# Reading mutations in a minibinder for a PilZ domain-containing protein

The target is a PilZ domain-containing protein.

Target sequence: MSEDSRTEQRRRTLKGGKIVFNDGFSTFDCTIRNLSEGGAKLLVASPVGIPKRFRLALDDGRSFDCETAWLGDGEIGVKFVTSD

Starting minibinder: MEEGESEEERERKIIIMRIIDIIIRQMSRIMRRAARSGLSSEERAFLEREFEFYARLLREIARTSGLSEPHVRMVEDYIEFHAEQFEAILKRQ

Every structure and binding outcome described here comes from computation, not from experiment.

## 1. D21E/R25H

On the binder's first helix, D21 hydrogen-bonds to target S26, and R25 to the backbone of target T27. What does D21E/R25H do?

Predicted affinity falls sharply, and the model cannot place the binder reliably. Glutamate is longer than aspartate and histidine shorter than arginine, so either could miss its partner on the target strand.

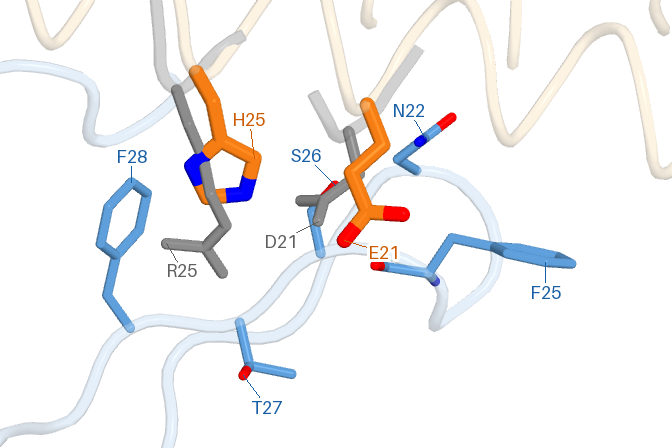
D21E/R25H near target F25, S26 and T27, with old side chains gray, new ones orange and target residues blue. In every panel, a dashed line is a polar contact in that particular model; the discussion ignores those that don't recur across predictions.

## 2. I20E/Y78P

Binder I20 rests against target N22. On the third helix, Y78 contacts target F21, G49 and P51 and hydrogen-bonds to the G49 backbone. How does I20E/Y78P fare?

The calculation strongly disfavors it and finds no dependable binding arrangement. Proline removes the aromatic ring and may distort the helix, while glutamate puts charge at a packing position. Either could be responsible.

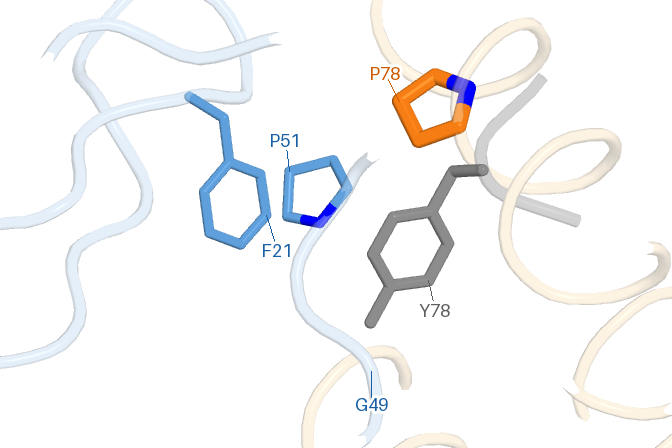
Y78P beside target F21, G49 and P51.

## 3. M17L/F81Y

Binder M17 touches target D23 and F25 and makes a backbone hydrogen bond with N22, while F81 lies against target P51 and K52. What follows from M17L/F81Y?

Predicted affinity rises, and this variant becomes the current lead. L17 keeps the hydrogen bond and the F25 contact but leaves D23, and Y81 touches the same residues as before. The contacts do not explain the gain or show which mutation supplies it.

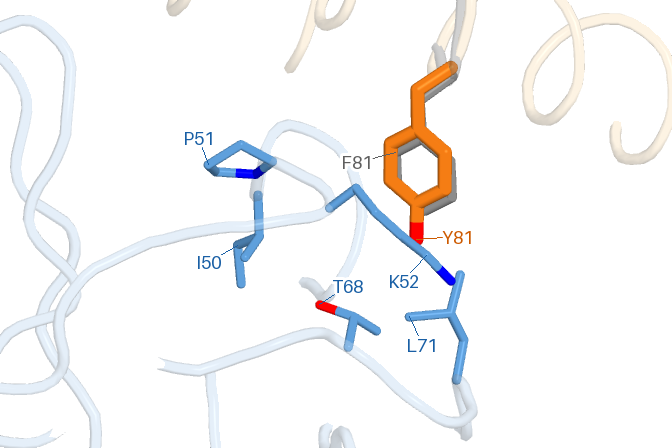
F81Y with target P51, K52 and their neighbors.

## 4. D21Q/Y78I

In the current lead, D21 touches target F25 and bonds to S26, and Y78 still spans target F21, G49 and P51. What is the effect of D21Q/Y78I?

A steep fall in predicted affinity rules it out, and the binder's position becomes uncertain. Glutamine changes both length and charge, while isoleucine lacks tyrosine's reach and hydroxyl, so two anchors may be lost together.

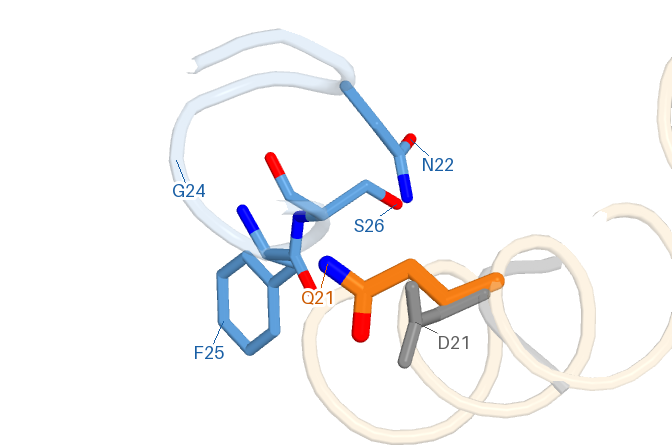
D21Q overlaid on the earlier design's pose, near target F25 and S26.

## 5. L17T/Y81N

Binder L17 sits against target F25, and Y81 against target P51 and K52. How does the calculation treat L17T/Y81N?

The pair is heavily disfavored. T17 keeps its contacts and adds packing with target N22, but N81 only grazes target I50, and binder Y78 loses its bond to G49. Removing the ring at 81 plausibly loosens the hold on this loop, though T17 may contribute.

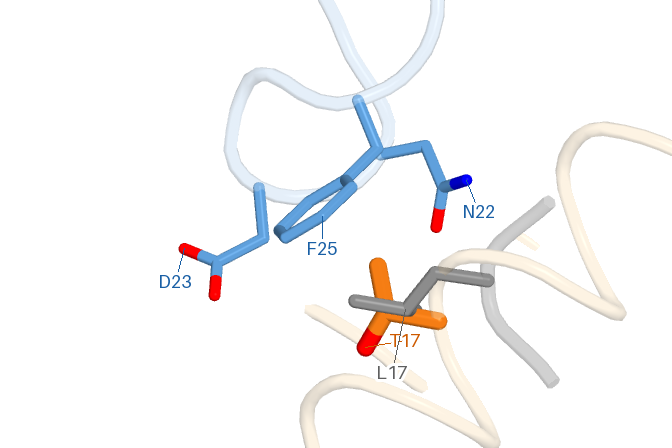
L17T near target N22, D23 and F25.

## 6. D21K/Q85N

Binder D21 bonds to target S26, whereas Q85 only brushes target L71. Where does D21K/Q85N leave the design?

Predicted affinity falls far below that of the current lead. K21 touches F25 but loses S26, N85 remains at the fringe of L71, and binder H82 loses its bond to the target G49 backbone. All three replacements of D21 have accompanied large losses, suggesting that its short acidic side chain matters, although none was tested alone.

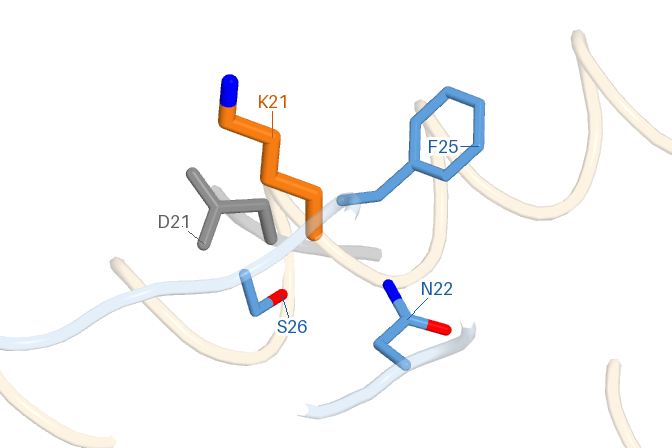
D21K alongside target N22, F25 and S26.

## 7. L17I/I24Y

Binder L17 contacts target F25, and I24 leans on target F21. What comes of L17I/I24Y?

The calculation disfavors it by a wide margin. I17 adds contacts with target N22 and D23, and Y24 adds one with N22, but binder D21 comes away from F25. Isoleucine's branching near the backbone or tyrosine's bulk may shift the helix, and extra contacts need not mean a better fit.

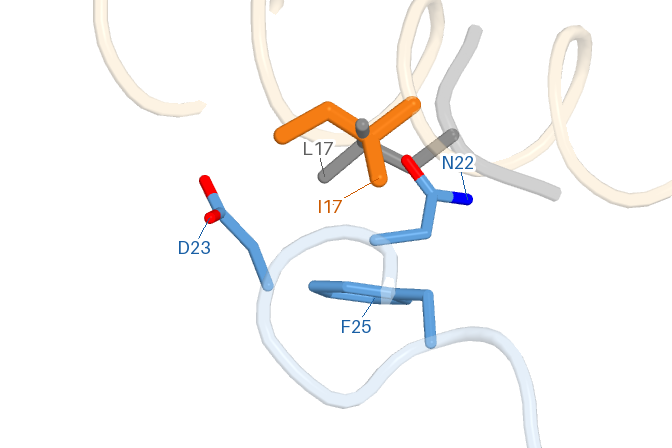
L17I next to target N22, D23 and F25.

## 8. Y78F/Y81F

Binder Y78 and Y81 both touch target P51, with Y78 also bonding to the G49 backbone and Y81 reaching K52. What happens when Y78F/Y81F removes both hydroxyls?

Predicted affinity falls a long way. F78 keeps target F21 and G49 but loses P51 and the hydrogen bond, while F81 trades its partners for target L71. The Y78 hydroxyl probably helps seat this helix, though the two mutations cannot be separated here.

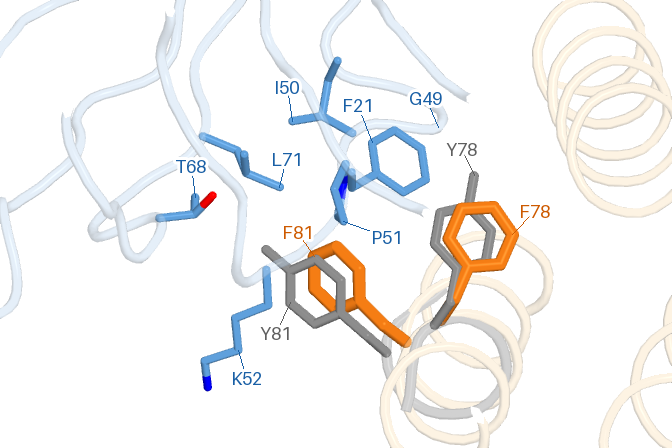
Y78F/Y81F among target F21, G49, P51, K52 and L71.

## 9. H71N/Y81F

Binder H71 bonds to target N22 and packs against N22 and D23, while Y81 meets target P51 and K52. Which way does H71N/Y81F move the prediction?

It is strongly disfavored. N71 makes only a hydrogen bond to D23, F81 keeps both partners, and binder R32 loses target V48. The result could reflect a subtle shift in the binder or the reversal of step 3's F81Y, but the contacts do not settle it.

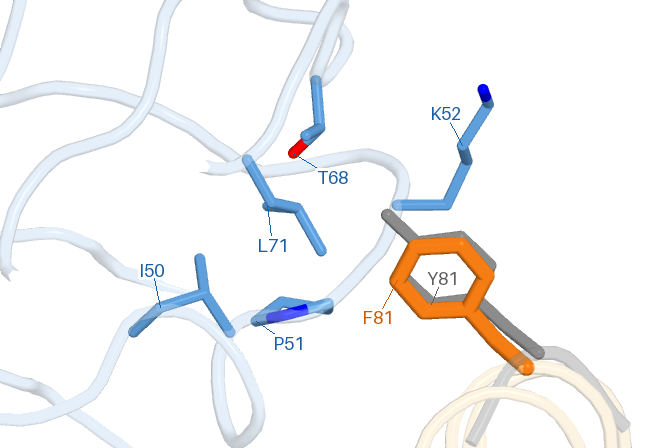
Y81F near target I50, P51 and K52.

## 10. S28T/H82N

Binder S28 skims target V48 and G49, and H82 bonds to the backbone of target G49 and I50. How does S28T/H82N compare with the current lead?

The calculation favors it, and both mutations carry forward. T28 now packs against G49, and N82 keeps its G49 bond and packing while giving up I50. Threonine's extra methyl may fill space beside the glycine, which has no side chain, but N82 could share the credit.

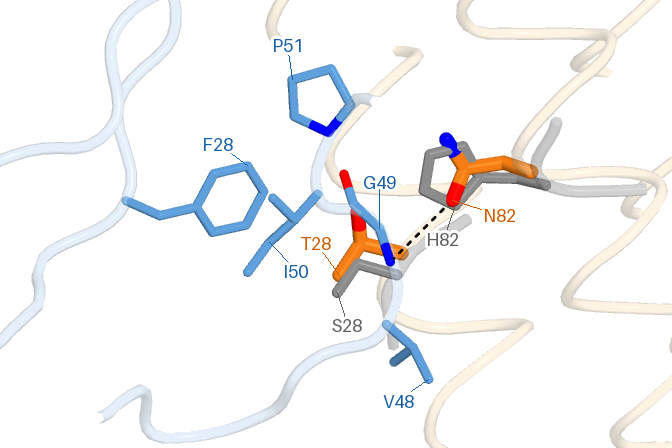
H82N and S28T around target V48, G49 and I50.

## 11. T28F/Y78L

Binder T28 and Y78 both contact target G49, and Y78 also reaches F21 and P51. What does T28F/Y78L bring?

Predicted affinity falls steeply. F28 moves to target S46 and V48, and L78 keeps only P51. Binder N82 also loses G49, and R32 loses V48. A bulky ring at 28, the missing tyrosine, or both probably unseat the binder from this loop.

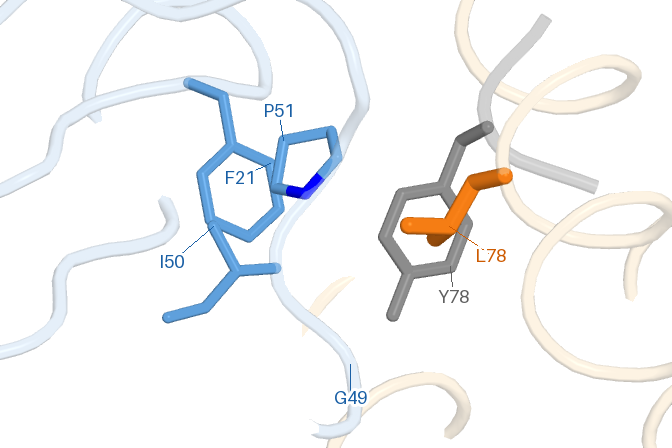
Y78L facing target F21, G49 and P51.

## 12. R32V/Q85I

Binder R32 packs against target S46 and V48, while Q85 makes only glancing contact with target L71. What is the result of R32V/Q85I?

A rise in predicted affinity makes this the current lead. V32 scarcely reaches its former partners, but I85 now packs against L71. Pairing two nonpolar side chains is a plausible source of the gain, though removing the long, charged arginine might also help.

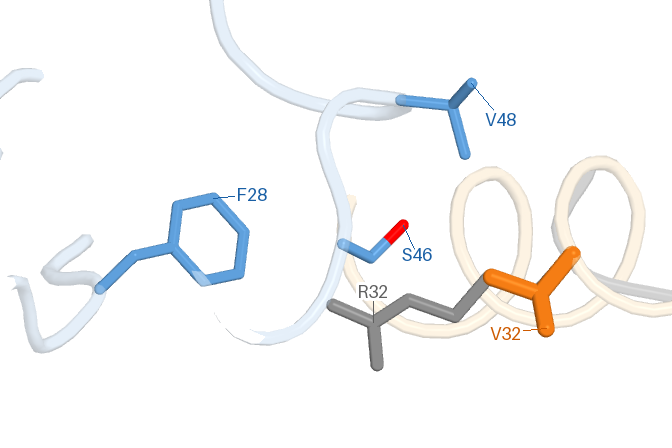
R32V near target F28, S46 and V48.

## 13. E48R/P70R

Neither E48 on the binder's second helix nor P70 on its third makes lasting contact with the target. Does E48R/P70R change anything?

Predicted affinity is essentially unchanged, so the current lead stays. Neither arginine finds a stable partner, which probably explains why the added positive charge has so little effect.

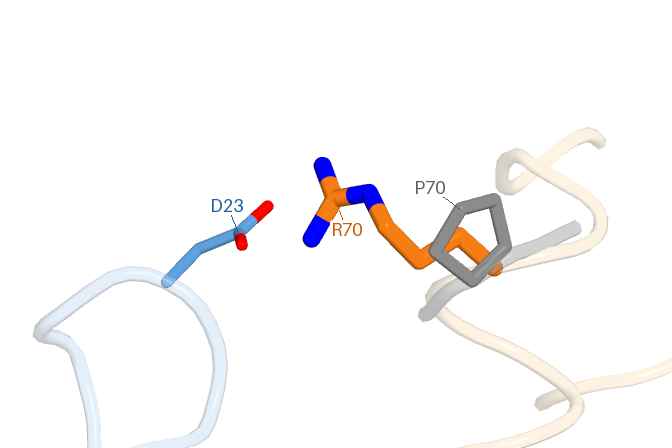
P70R with target D23.

## 14. R44L/S65G

Binder R44, on the second helix, and S65, in a loop, both lack persistent target contacts. How does R44L/S65G turn out?

The calculation strongly disfavors it and yields no trustworthy placement of the binder. Direct contacts cannot explain this. One possibility is that a flexible glycine disturbs the loop that positions the third helix.

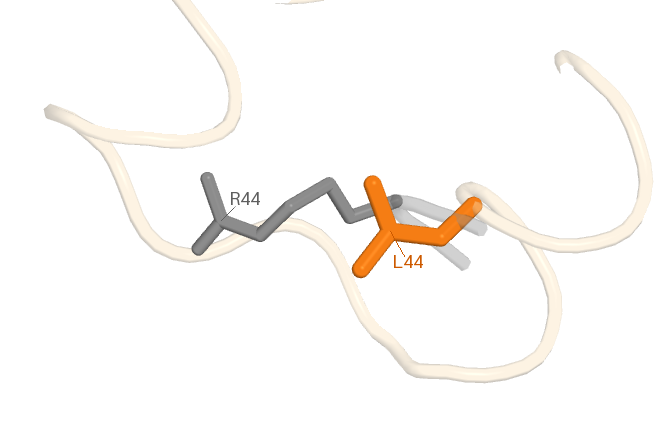
R44L overlaid on the earlier design's pose, with no target residue close enough to draw.

## 15. R44L/P70R

The current lead still has R44 and P70, neither regularly touching the target. What happens with R44L/P70R?

Predicted affinity holds level, and the pair is not kept. L44 makes no steady contact, while R70 forms a salt bridge with target D23. That bridge was absent in step 13 and may be too fleeting to help. Tolerance of R44L here points toward S65G, or the combination, as the trouble in step 14.

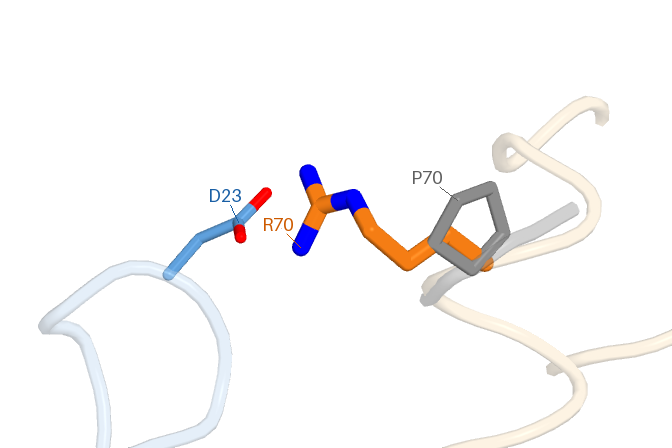
P70R beside target D23.

## 16. Y81W/N82Q

Binder Y81 contacts target P51 and K52, and N82 bonds to the target G49 backbone. What do the larger side chains of Y81W/N82Q do?

The calculation neither favors nor disfavors them, leaving the current lead in place. W81 adds target T68 and L71, both new residues bond to the I50 backbone, and binder T28 gains target V48. The site appears to have room for them, but the contacts do not explain the lack of benefit.

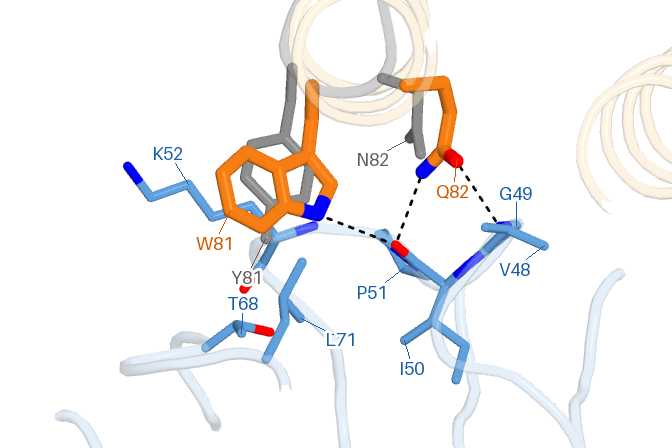
Y81W/N82Q with target G49, I50, P51, K52, T68 and L71.

## 17. H71Q/M74L

Binder H71 bonds to target N22 and touches D23, and M74 also rests on N22. How does H71Q/M74L perform?

Predicted affinity stays about the same, and the current lead is retained. Q71 only brushes D23, L74 has no lasting contact, and binder T28 gains target V48. These N22 contacts therefore seem dispensable, which makes their loss an unconvincing explanation on its own for step 9.

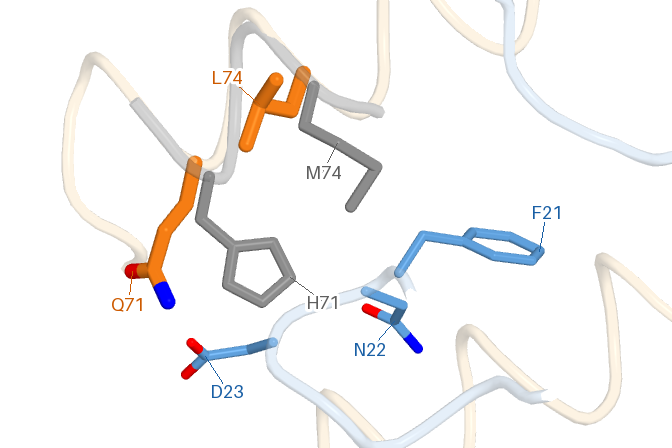
H71Q/M74L near target F21, N22 and D23.

## What the target wants from a binder

The best design comes from step 12 and carries M17L/S28T/R32V/F81Y/H82N/Q85I. Its predicted affinity is far above that of the start, and its interface is modelled with confidence.

Final minibinder: MEEGESEEERERKIIILRIIDIIIRQMTRIMVRAARSGLSSEERAFLEREFEFYARLLREIARTSGLSEPHVRMVEDYIEYNAEIFEAILKRQ

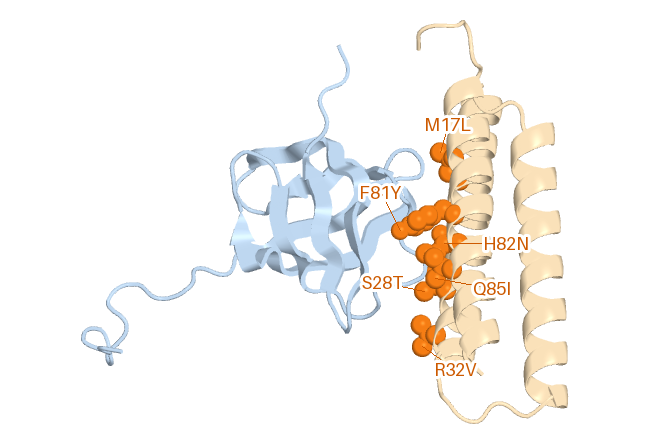
The final complex, with the target pale blue, the binder pale orange and side chains that differ from the start as orange spheres.

The predictions favor a binder that holds two neighboring patches, although paired mutations make each residue's role an inference. Along target F21 to T27, the first helix packs I14, L17 and R18 against F25, I20 against N22, and I24 against F21. The short, acidic D21 bonds to target S26, and the long R25 reaches the T27 backbone.

At the target's V48 to K52 loop, the calculation favors tyrosine at binder position 78, offering both a ring and a hydrogen bond. Position 81 suits tyrosine or tryptophan, and 82 an amide that can bond to the backbone. A compact threonine at 28 meets target G49, M31 covers target V48, and a nonpolar isoleucine at 85 meets target L71. Binder positions 32, 71 and 74 can give up contacts without a predicted penalty in some combinations.

The predictions argue against replacing binder D21 or Y78, putting phenylalanine or asparagine at 81 in the current lead, adding bulky rings at 24 or 28, placing threonine or isoleucine at 17, or introducing glycine at 65. Extra contacts and added positive charge do not by themselves raise predicted affinity.